# Side-chain requirements of a nanobody against an OmpA-like domain

An arginine projected from a helix of the target, an OmpA-like domain-containing protein from Alphaproteobacteria, offering both a positive charge for pairing and a long stem for packing. Around it lay the site of a designed nanobody. All structures and effects on binding described here were computed, not measured.

Target sequence: MAAILKQVSSTIPDDVSWVLRVDGHTDNTPLSGNGPFSDNWQLSQARALAVVKHLIRKQGVEPSHLAANGFGQYQPIRSGREDADLAINRRIELFITPK

Starting nanobody, numbered sequentially along the chain: QVQLQESGGGLVQPGGSLTLSCAASGYTDNVLMYGWFRQAPGKENEGVAAIHVNDDFTTYADSVKGRFTISRDNAKDTVYLRMNSLKPEDTAIYYCASDKFNFNTLHFTDYWGQGTQVTVSS

Predicted starting complex, target first:
């Protein structure tokens, strides 16, 4: 994925208004409220931000082309509560969109 | 696979200090965050602190702010938790955890250590 993003950023003209949207998601396991992330909104945002920071620092992606979003637990792709269902929802989604 | 090994736990008096260490090994590429968690007897596991790998940005549970410090040594793949002003309610098994991202599947996988006991005598 990172190599493909680097190729895309090098082929899109500088005057084209675009971002790579980094959308974080969690499963629906409740957080205690006492930890470093008080809820799944904060956790999903922190994960998205961690991916953005990696893309900038390790992959050389231009910061003006990145956006981090957190969606909490509320955009699931699986509704079950088994470990495999929860793991599928703990994800990032990536979109190249206009700014 | 990421392997995590905690060390530095022990028995300490109230008001005392300990520093926990977590050595990470294996395939640590794309671990994006490390954290410390704790579990007291009969309690749920709770997060204590987290650190972002790429810029060392830190976050803390309210119950430990100002007393605990999470940090990293990049060269050694080691995460630390310096605990000051320890209280009896800090007594728990402390676990190091990693949050690894797979850029092909776009999923996070967490890896955990075995834990290290911290006991603050009352």
């Amino acid at each position: 994925m990172a190599a493909i993003l680097k190729q895309v950023s090098s082929t899109i003209p500088d005057d084209v208004s675009w971002v790579l949207r980094v959308d974080g998601h969690t499963d629906n396991t409740p957080l205690s409220g006492n930890g470093p992330f008080s809820d799944n909104w904060q956790l999903s945002q922190a994960r998205a931000l961690a991916v953005v920071k990696h893309l900038i620092r390790k992959q050389g992606v231009e910061p003006s082309h990145l956006a981090a979003n957190g969606f909490g637990q509320y955009q699931p792709i699986r509704s079950g509560r088994e470990d495999a269902d929860l793991a599928i929802n703990r994800r990032i989604e990536l979109f190249i969109t206009p700014k | 696979q990421v392997q995590l090994q905690e060390s530095g736990g022990g028995l300490v008096q109230p008001g005392g200090s300990l520093t926990l260490s977590c050595a990470a090994s294996g395939y640590t590429d794309n671990v994006l965050m490390y954290g410390w968690f704790r579990q007291a007897p009969g309690k749920e596991n709770e997060g204590v602190a987290a650190i972002h790998v790429n810029d060392d940005f830190t976050t803390y549970a309210d119950s430990v702010k100002g007393r605990f410090t999470i940090s990293r040594d990049n060269a050694k793949d080691t995460v630390y938790l310096r605990m000051n002003s320890l209280k009896p309610e800090d007594t728990a098994i402390y676990y190091c955890a990693s949050d690894k991202f797979n850029f092909n599947t776009l999923h996070f996988t967490d890896y955990w250590g075995q834990g290290t006991q911290v006991t603050v005598s009352s």

That arginine, target Arg47, formed a salt bridge with binder Asp99 and lay against binder Met33 and Phe108. CDR1 and CDR2 covered its helix, while CDR3 hydrogen-bonded to the backbone of target Arg90 and Ile92. Each mutant of the binder was compared with its parent, the best design up to that point.

## His52→Glu/Leu106→Ile

His52→Glu/Leu106→Ile was predicted to be a setback, and the parent was kept. In CDR2, Glu52 exchanged packing on target Ala50 for a salt bridge with target Lys53. In CDR3, Ile106 retained the backbone hydrogen bond to target Ile92 but lost leucine's packing against Ile92 and Leu94. Binder Ala50 also left target Pro36. The new charge pair apparently could not repay the lost packing.

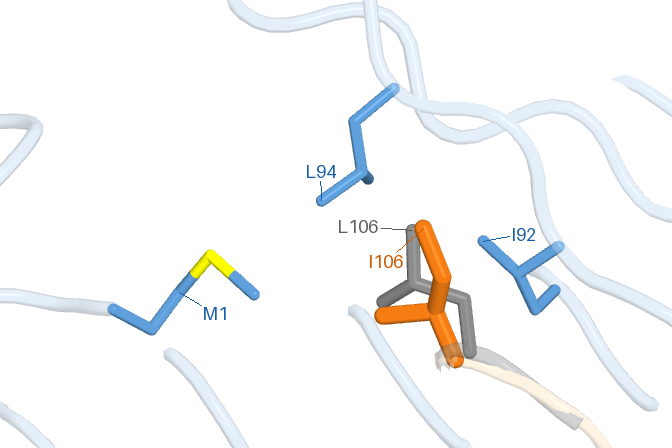
Leu106→Ile is shown with the old side chain in gray, the new in orange, and target Met1, Ile92 and Leu94 in blue. Only one of the repeated predictions is pictured each time, with dashes for its possible hydrogen bonds; the description keeps to bonds found in a majority of the models.

## Asn30→Gly/Phe103→Glu/Phe108→Asn

In brief, the prediction for Asn30→Gly/Phe103→Glu/Phe108→Asn was far worse. Asn30 of CDR1 had only grazed target His54, whereas in CDR3 Phe103 had covered target Met1 and His54, and Phe108 target Arg47 and Ile92. The mutant could not be placed reliably. Replacing both rings with polar groups was a plausible cause, although no mutation was isolated.

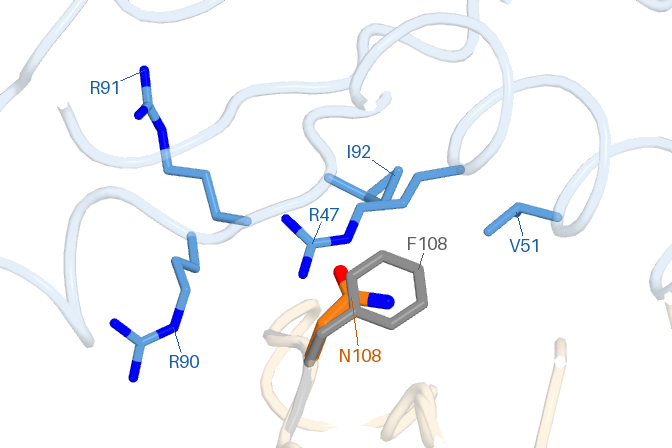
Phe108→Asn is shown with target Arg47, Val51, Arg90, Arg91 and Ile92.

## Asn30→Ser/Leu32→Phe

Asn30→Ser/Leu32→Phe left the binder's modelled hold looser than the parent's. Unlike the peripheral Asn30, Leu32 of CDR1 had nestled against target Ala50, Val51 and His54. A phenyl ring may have been too bulky there, but no dependable structure emerged to confirm this.

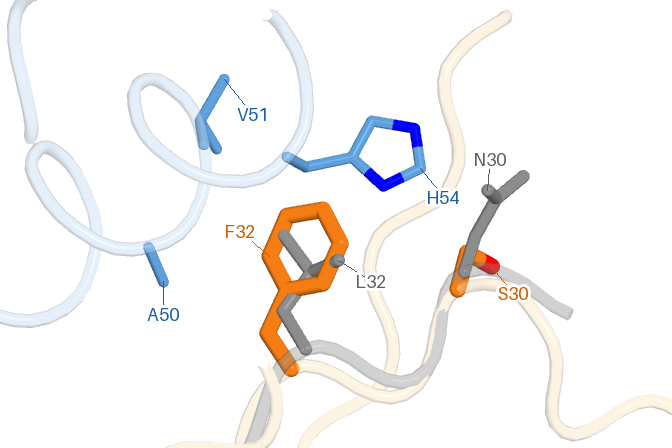
Leu32→Phe and Asn30→Ser appear with target Ala50, Val51 and His54.

## Phe108→Leu

With Phe108→Leu, affinity was expected to decrease. The parent's ring had lain against target Arg47 and Ile92, and the mutant's binding geometry was uncertain. Hydrophobicity alone seemed insufficient, perhaps because a flat aromatic face suits an arginine neighbour better than a smaller, branched chain does.

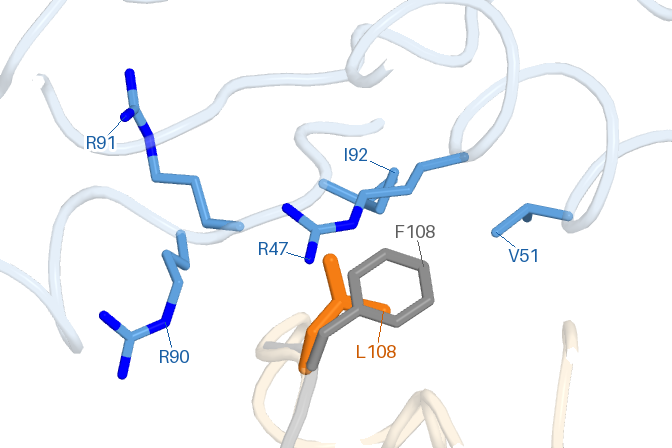
Phe108→Leu is drawn with target Arg47, Val51, Arg90, Arg91 and Ile92.

## Phe101→Ser

Computed binding after Phe101→Ser moved sharply downward. This CDR3 ring had spanned target Val51 in the helix and Ile92 in the strand, and without it no convincing complex was obtained. A small, polar serine presumably could not cover that nonpolar patch.

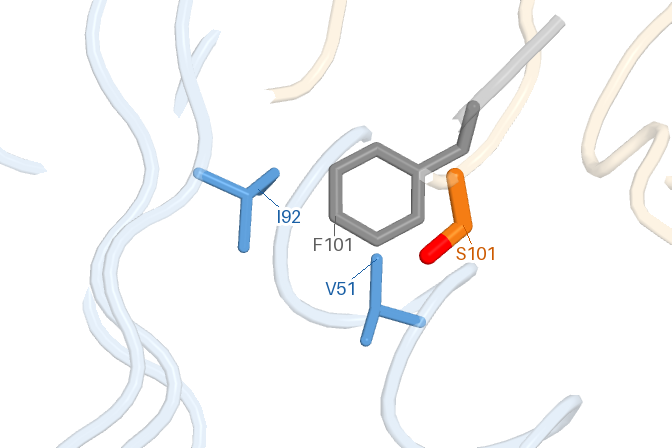
Phe101→Ser is shown with target Val51 and Ile92.

## Asp55→Pro/Asp99→Thr

Asp55→Pro/Asp99→Thr was a likely setback, so the starting design remained the parent. Asp55 of CDR2 and Asp99 of CDR3 had formed salt bridges with target Lys53 and Arg47, respectively. The mutant docked differently, with Pro55 on target Phe95 and Thr99 on target Ala2, suggesting that one or both charge pairs had helped orient the binder.

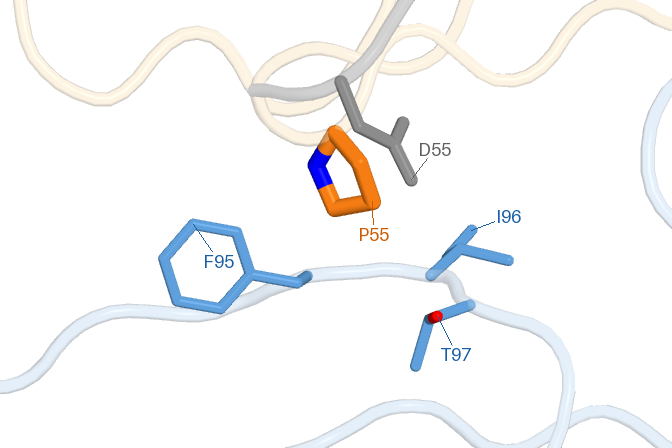
Asp55→Pro appears with target Phe95, Ile96 and Thr97, with the old binder laid onto the new pose.

## His52→Ile

In a word, the prediction for His52→Ile was better, and this mutant became the parent. Histidine had rested on target Ala50, while isoleucine reached Leu49 as well. Binder Thr59 also gained a hydrogen bond to the backbone of target Pro36 and packing against target Phe37. A nonpolar side chain appeared to match this stretch of helix more closely.

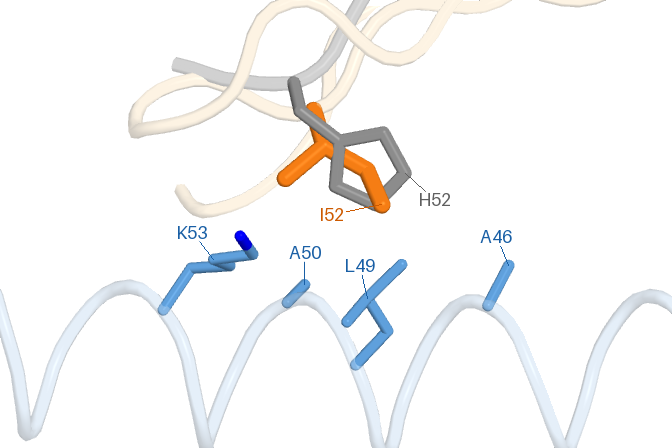
His52→Ile is shown with target Ala46, Leu49, Ala50 and Lys53.

## Met33→Arg/Phe57→Lys

Met33→Arg/Phe57→Lys loosened the predicted hold on the target. Met33 of CDR1 had packed against target Ala46 and Arg47. Arg33 instead met target Phe37 and Ala50, with its charge close to that of Arg47. In CDR2, Lys57 brushed target Lys53, where phenylalanine had made no lasting contact. Binder Asp110 gained a salt bridge to target Arg47, but binder Thr59 and Ala61 lost contacts with the target's Gly35–Phe37 loop. Added positive charge probably suited this basic surface poorly.

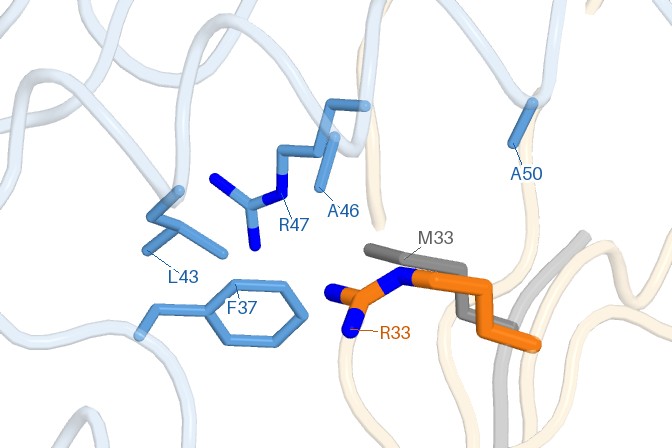
Met33→Arg is drawn with target Phe37, Leu43, Ala46, Arg47 and Ala50.

## Ile52→Phe/Lys100→Trp

With Ile52→Phe/Lys100→Trp, affinity was predicted to increase, and both mutations were carried forward. Phe52 gave up target Leu49, kept Ala50 and reached Phe37 and Ala46, bridging helix and loop. Binder Met33 moved from the helix to target Phe37, binder Phe108 added packing on target Arg90 and Arg91, and binder Asn54 left target Lys58. Position 100 in CDR3 had no persistent target contact before or after. The ring at 52 therefore offered the readier explanation, though Trp100 could have acted indirectly.

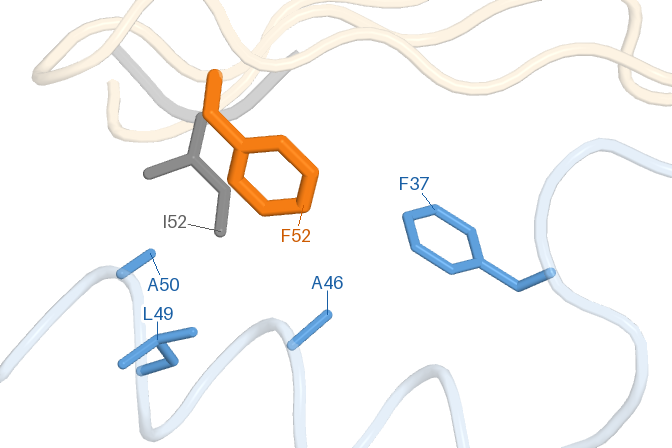
Ile52→Phe appears with target Phe37, Ala46, Leu49 and Ala50.

## Thr59→Ser/Phe103→Leu

Modelled binding after Thr59→Ser/Phe103→Leu moved downward. Ser59 in CDR2 preserved the hydrogen bond and packing with target Pro36 but, lacking threonine's methyl group, lost target Phe37. Leu103 only skimmed target Met1, His54 and Gln59, and binder Phe108 lost its packing on target Arg90. Either smaller side chain could have been responsible.

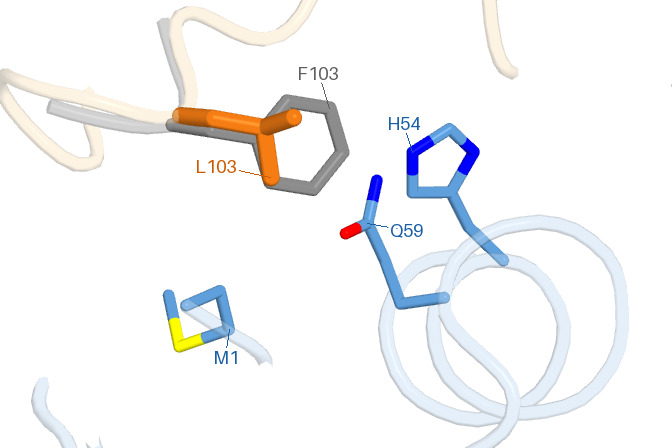
Phe103→Leu is shown with target Met1, His54 and Gln59.

## Leu32→Asn/Asn54→Phe

Leu32→Asn/Asn54→Phe was predicted to be a severe setback. Asn32 stayed on target Ala50 but lost Val51 and His54. In CDR2, Phe54 reproduced asparagine's packing on target Lys53 and Arg57 and its backbone hydrogen bond to Arg57. The visible loss thus lay with the polar residue at 32, although a cost from Phe54 could not be excluded.

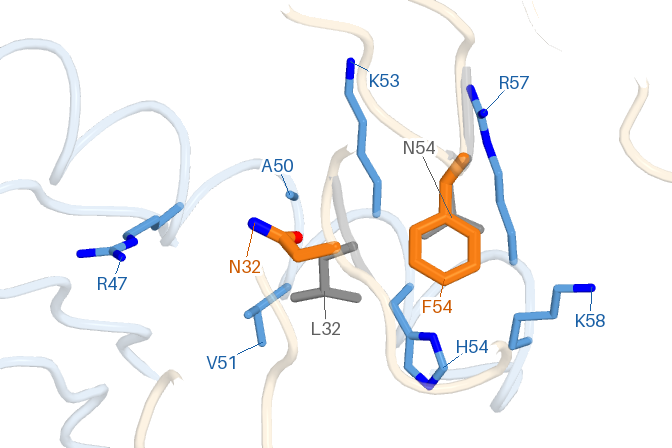
Asn54→Phe and Leu32→Asn appear with target residues including Ala50, Val51, Lys53, His54 and Arg57.

## Phe52→Val/Phe103→Ile/His107→Leu

The computed verdict on Phe52→Val/Phe103→Ile/His107→Leu was, in a word, worse. Val52 retained only target Ala50, and Ile103 only target Met1. In CDR3, Leu107 still lay against target Ile88 and Arg91 but could not make histidine's hydrogen bond to the Ile88 backbone. Binder Met33 regained target Arg47, which apparently did not offset these losses.

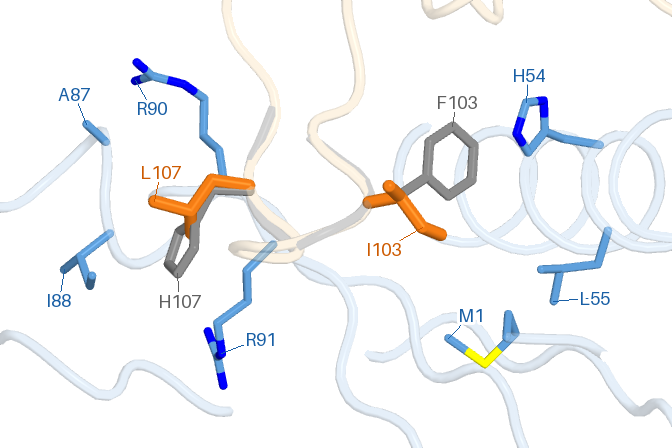
His107→Leu and Phe103→Ile are drawn with target residues including Met1, His54, Ile88 and Arg91.

## Leu32→Ser

Leu32→Ser left the predicted grip looser than the parent's. Serine scarcely reached target Ala50 and lost Val51 and His54, although binder Asn54 gained a hydrogen bond to the backbone of target Ala50. This single mutation supported the inference that leucine's nonpolar packing mattered in its own right.

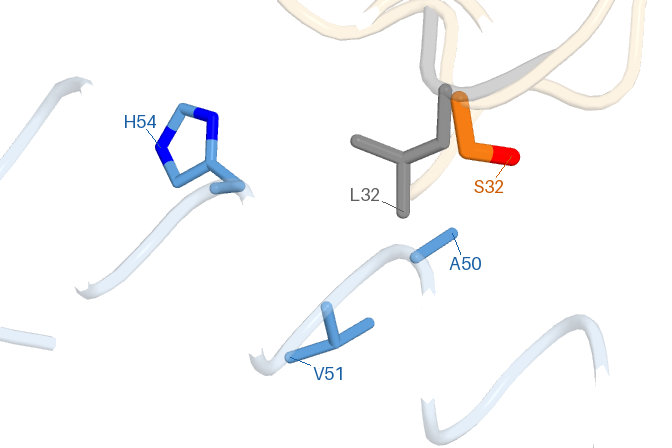
Leu32→Ser is shown with target Ala50, Val51 and His54.

## Phe57→Asp/Asn104→Arg/His107→Arg

With Phe57→Asp/Asn104→Arg/His107→Arg, affinity was expected to rise, and all three mutations entered the parent. Asp57 gave a previously unengaged position a salt bridge to target Lys53. Position 104 in CDR3 remained without a stable target partner, while Arg107 kept packing on target Ile88 but lost the hydrogen bond and the contact with target Arg91. Binder Met33 regained target Ala46 and Arg47, and binder Phe52 left target Phe37. The salt bridge was the most evident gain, but its contribution was not separated from those of the arginines.

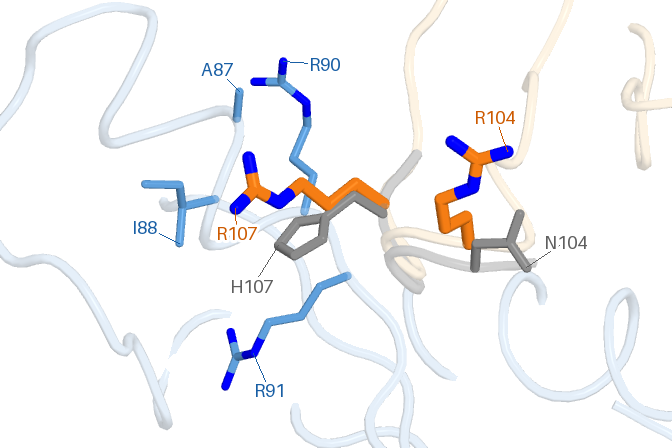
His107→Arg and Asn104→Arg appear with target Ala87, Ile88, Arg90 and Arg91.

## Asp57→Thr/Phe103→Leu/Leu106→Ala

Predicted binding after Asp57→Thr/Phe103→Leu/Leu106→Ala fell steeply. Thr57 lost the salt bridge to target Lys53, Leu103 made only glancing contact around target His54, and Ala106 held target Ile92 but no longer reached Leu94. Binder Met33 also left target Ala46 and Arg47. New hydrogen bonds from binder Val53 and Asn54, and the return of Phe52 to target Phe37, seemingly could not compensate for such widespread losses.

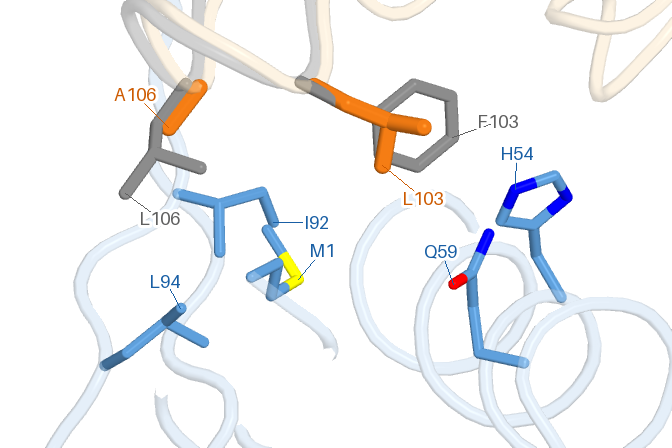
Leu106→Ala and Phe103→Leu are shown with target Met1, His54, Gln59, Ile92 and Leu94.

## Leu32→Ile/Phe101→Gly

Leu32→Ile/Phe101→Gly was a major setback in the predictions. Glycine gave up the ring's contacts with target Val51 and Ile92, and the binder shifted. Ile32 lay on target Ala46 and Arg47, away from leucine's site, and binder Met33 lost its packing. Binder Phe37 now met target Leu31 and Phe37, and binder Phe52 met target Gln42. Together with the serine mutant at 101, this suggested that Phe101 anchored the interface.

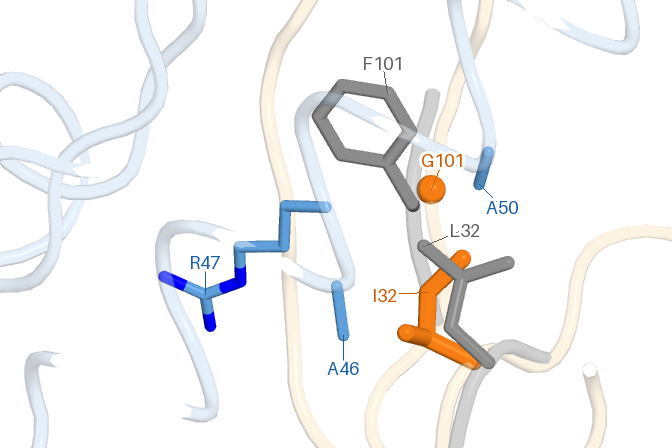
Leu32→Ile and Phe101→Gly appear with target Ala46, Arg47 and Ala50, with the old binder laid onto the new pose.

## Phe101→Ile/Leu106→Ile/Phe108→Ile

Put briefly, Phe101→Ile/Leu106→Ile/Phe108→Ile was computed to be far worse. Ile101 lost target Val51 and Ile106 lost target Leu94, though both still touched Ile92. Ile108 kept all of phenylalanine's partners, and binder Phe52 regained target Phe37. These modest changes explained the size of the drop only in part; β-branched side chains may have filled the same sites less snugly.

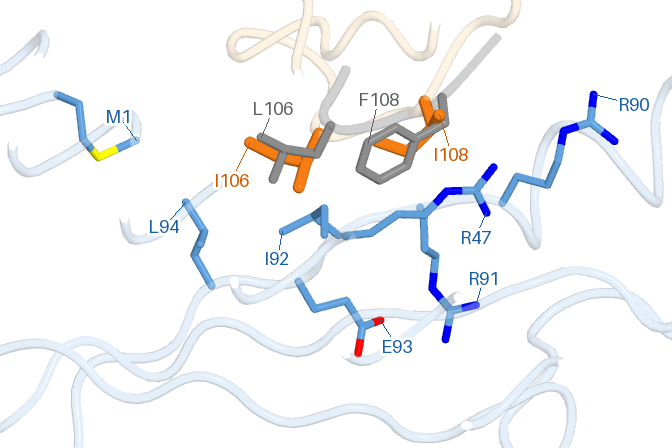
Phe108→Ile and Leu106→Ile are drawn with target residues including Arg47, Arg90, Arg91, Ile92 and Leu94.

## His52→Phe/Phe57→Asp/Lys100→Trp/Asn104→Arg/His107→Arg

The best design overall carried these five mutations. It was predicted to bind far better than the starting nanobody, and its interface was modelled with moderate confidence.

Final sequence: QVQLQESGGGLVQPGGSLTLSCAASGYTDNVLMYGWFRQAPGKENEGVAAIFVNDDDTTYADSVKGRFTISRDNAKDTVYLRMNSLKPEDTAIYYCASDWFNFRTLRFTDYWGQGTQVTVSS

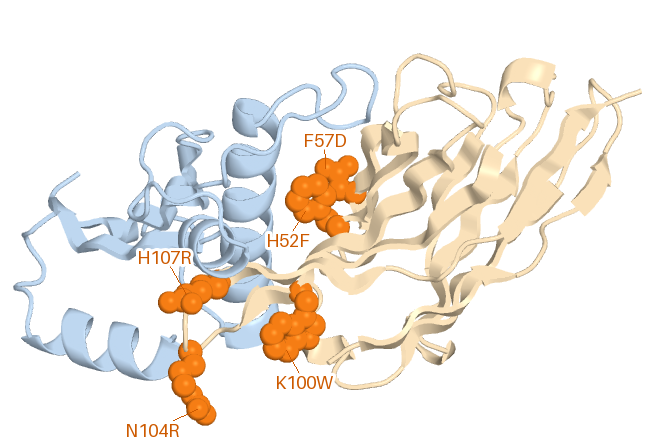
The whole final complex is shown with the target in pale blue, the binder in pale orange, and side chains that differ from the start as orange spheres.

The predictions favored a binder with a nonpolar core of well-matched shapes. Single mutations supported Phe101 across target Val51 and Ile92, Phe108 against target Arg47 and Ile92, Leu32 on target Ala50, Val51 and His54, and a hydrophobic residue at binder position 52. Combined mutations pointed, less directly, to phenylalanine at binder positions 52 and 103, Leu106 reaching target Leu94, and Thr59 against the target's Pro36–Phe37 loop.

Around that core, the predictions favored acidic partners for the basic helix, with binder Asp55 and Asp57 at target Lys53 and binder Asp99 at target Arg47. Binder Trp100, Arg104 and Arg107 were carried along without separate evidence of benefit. The disfavored mutants included those that placed positive charge beside that helix, removed its aspartate partners, or replaced the core leucines and phenylalanines with smaller, polar or β-branched residues.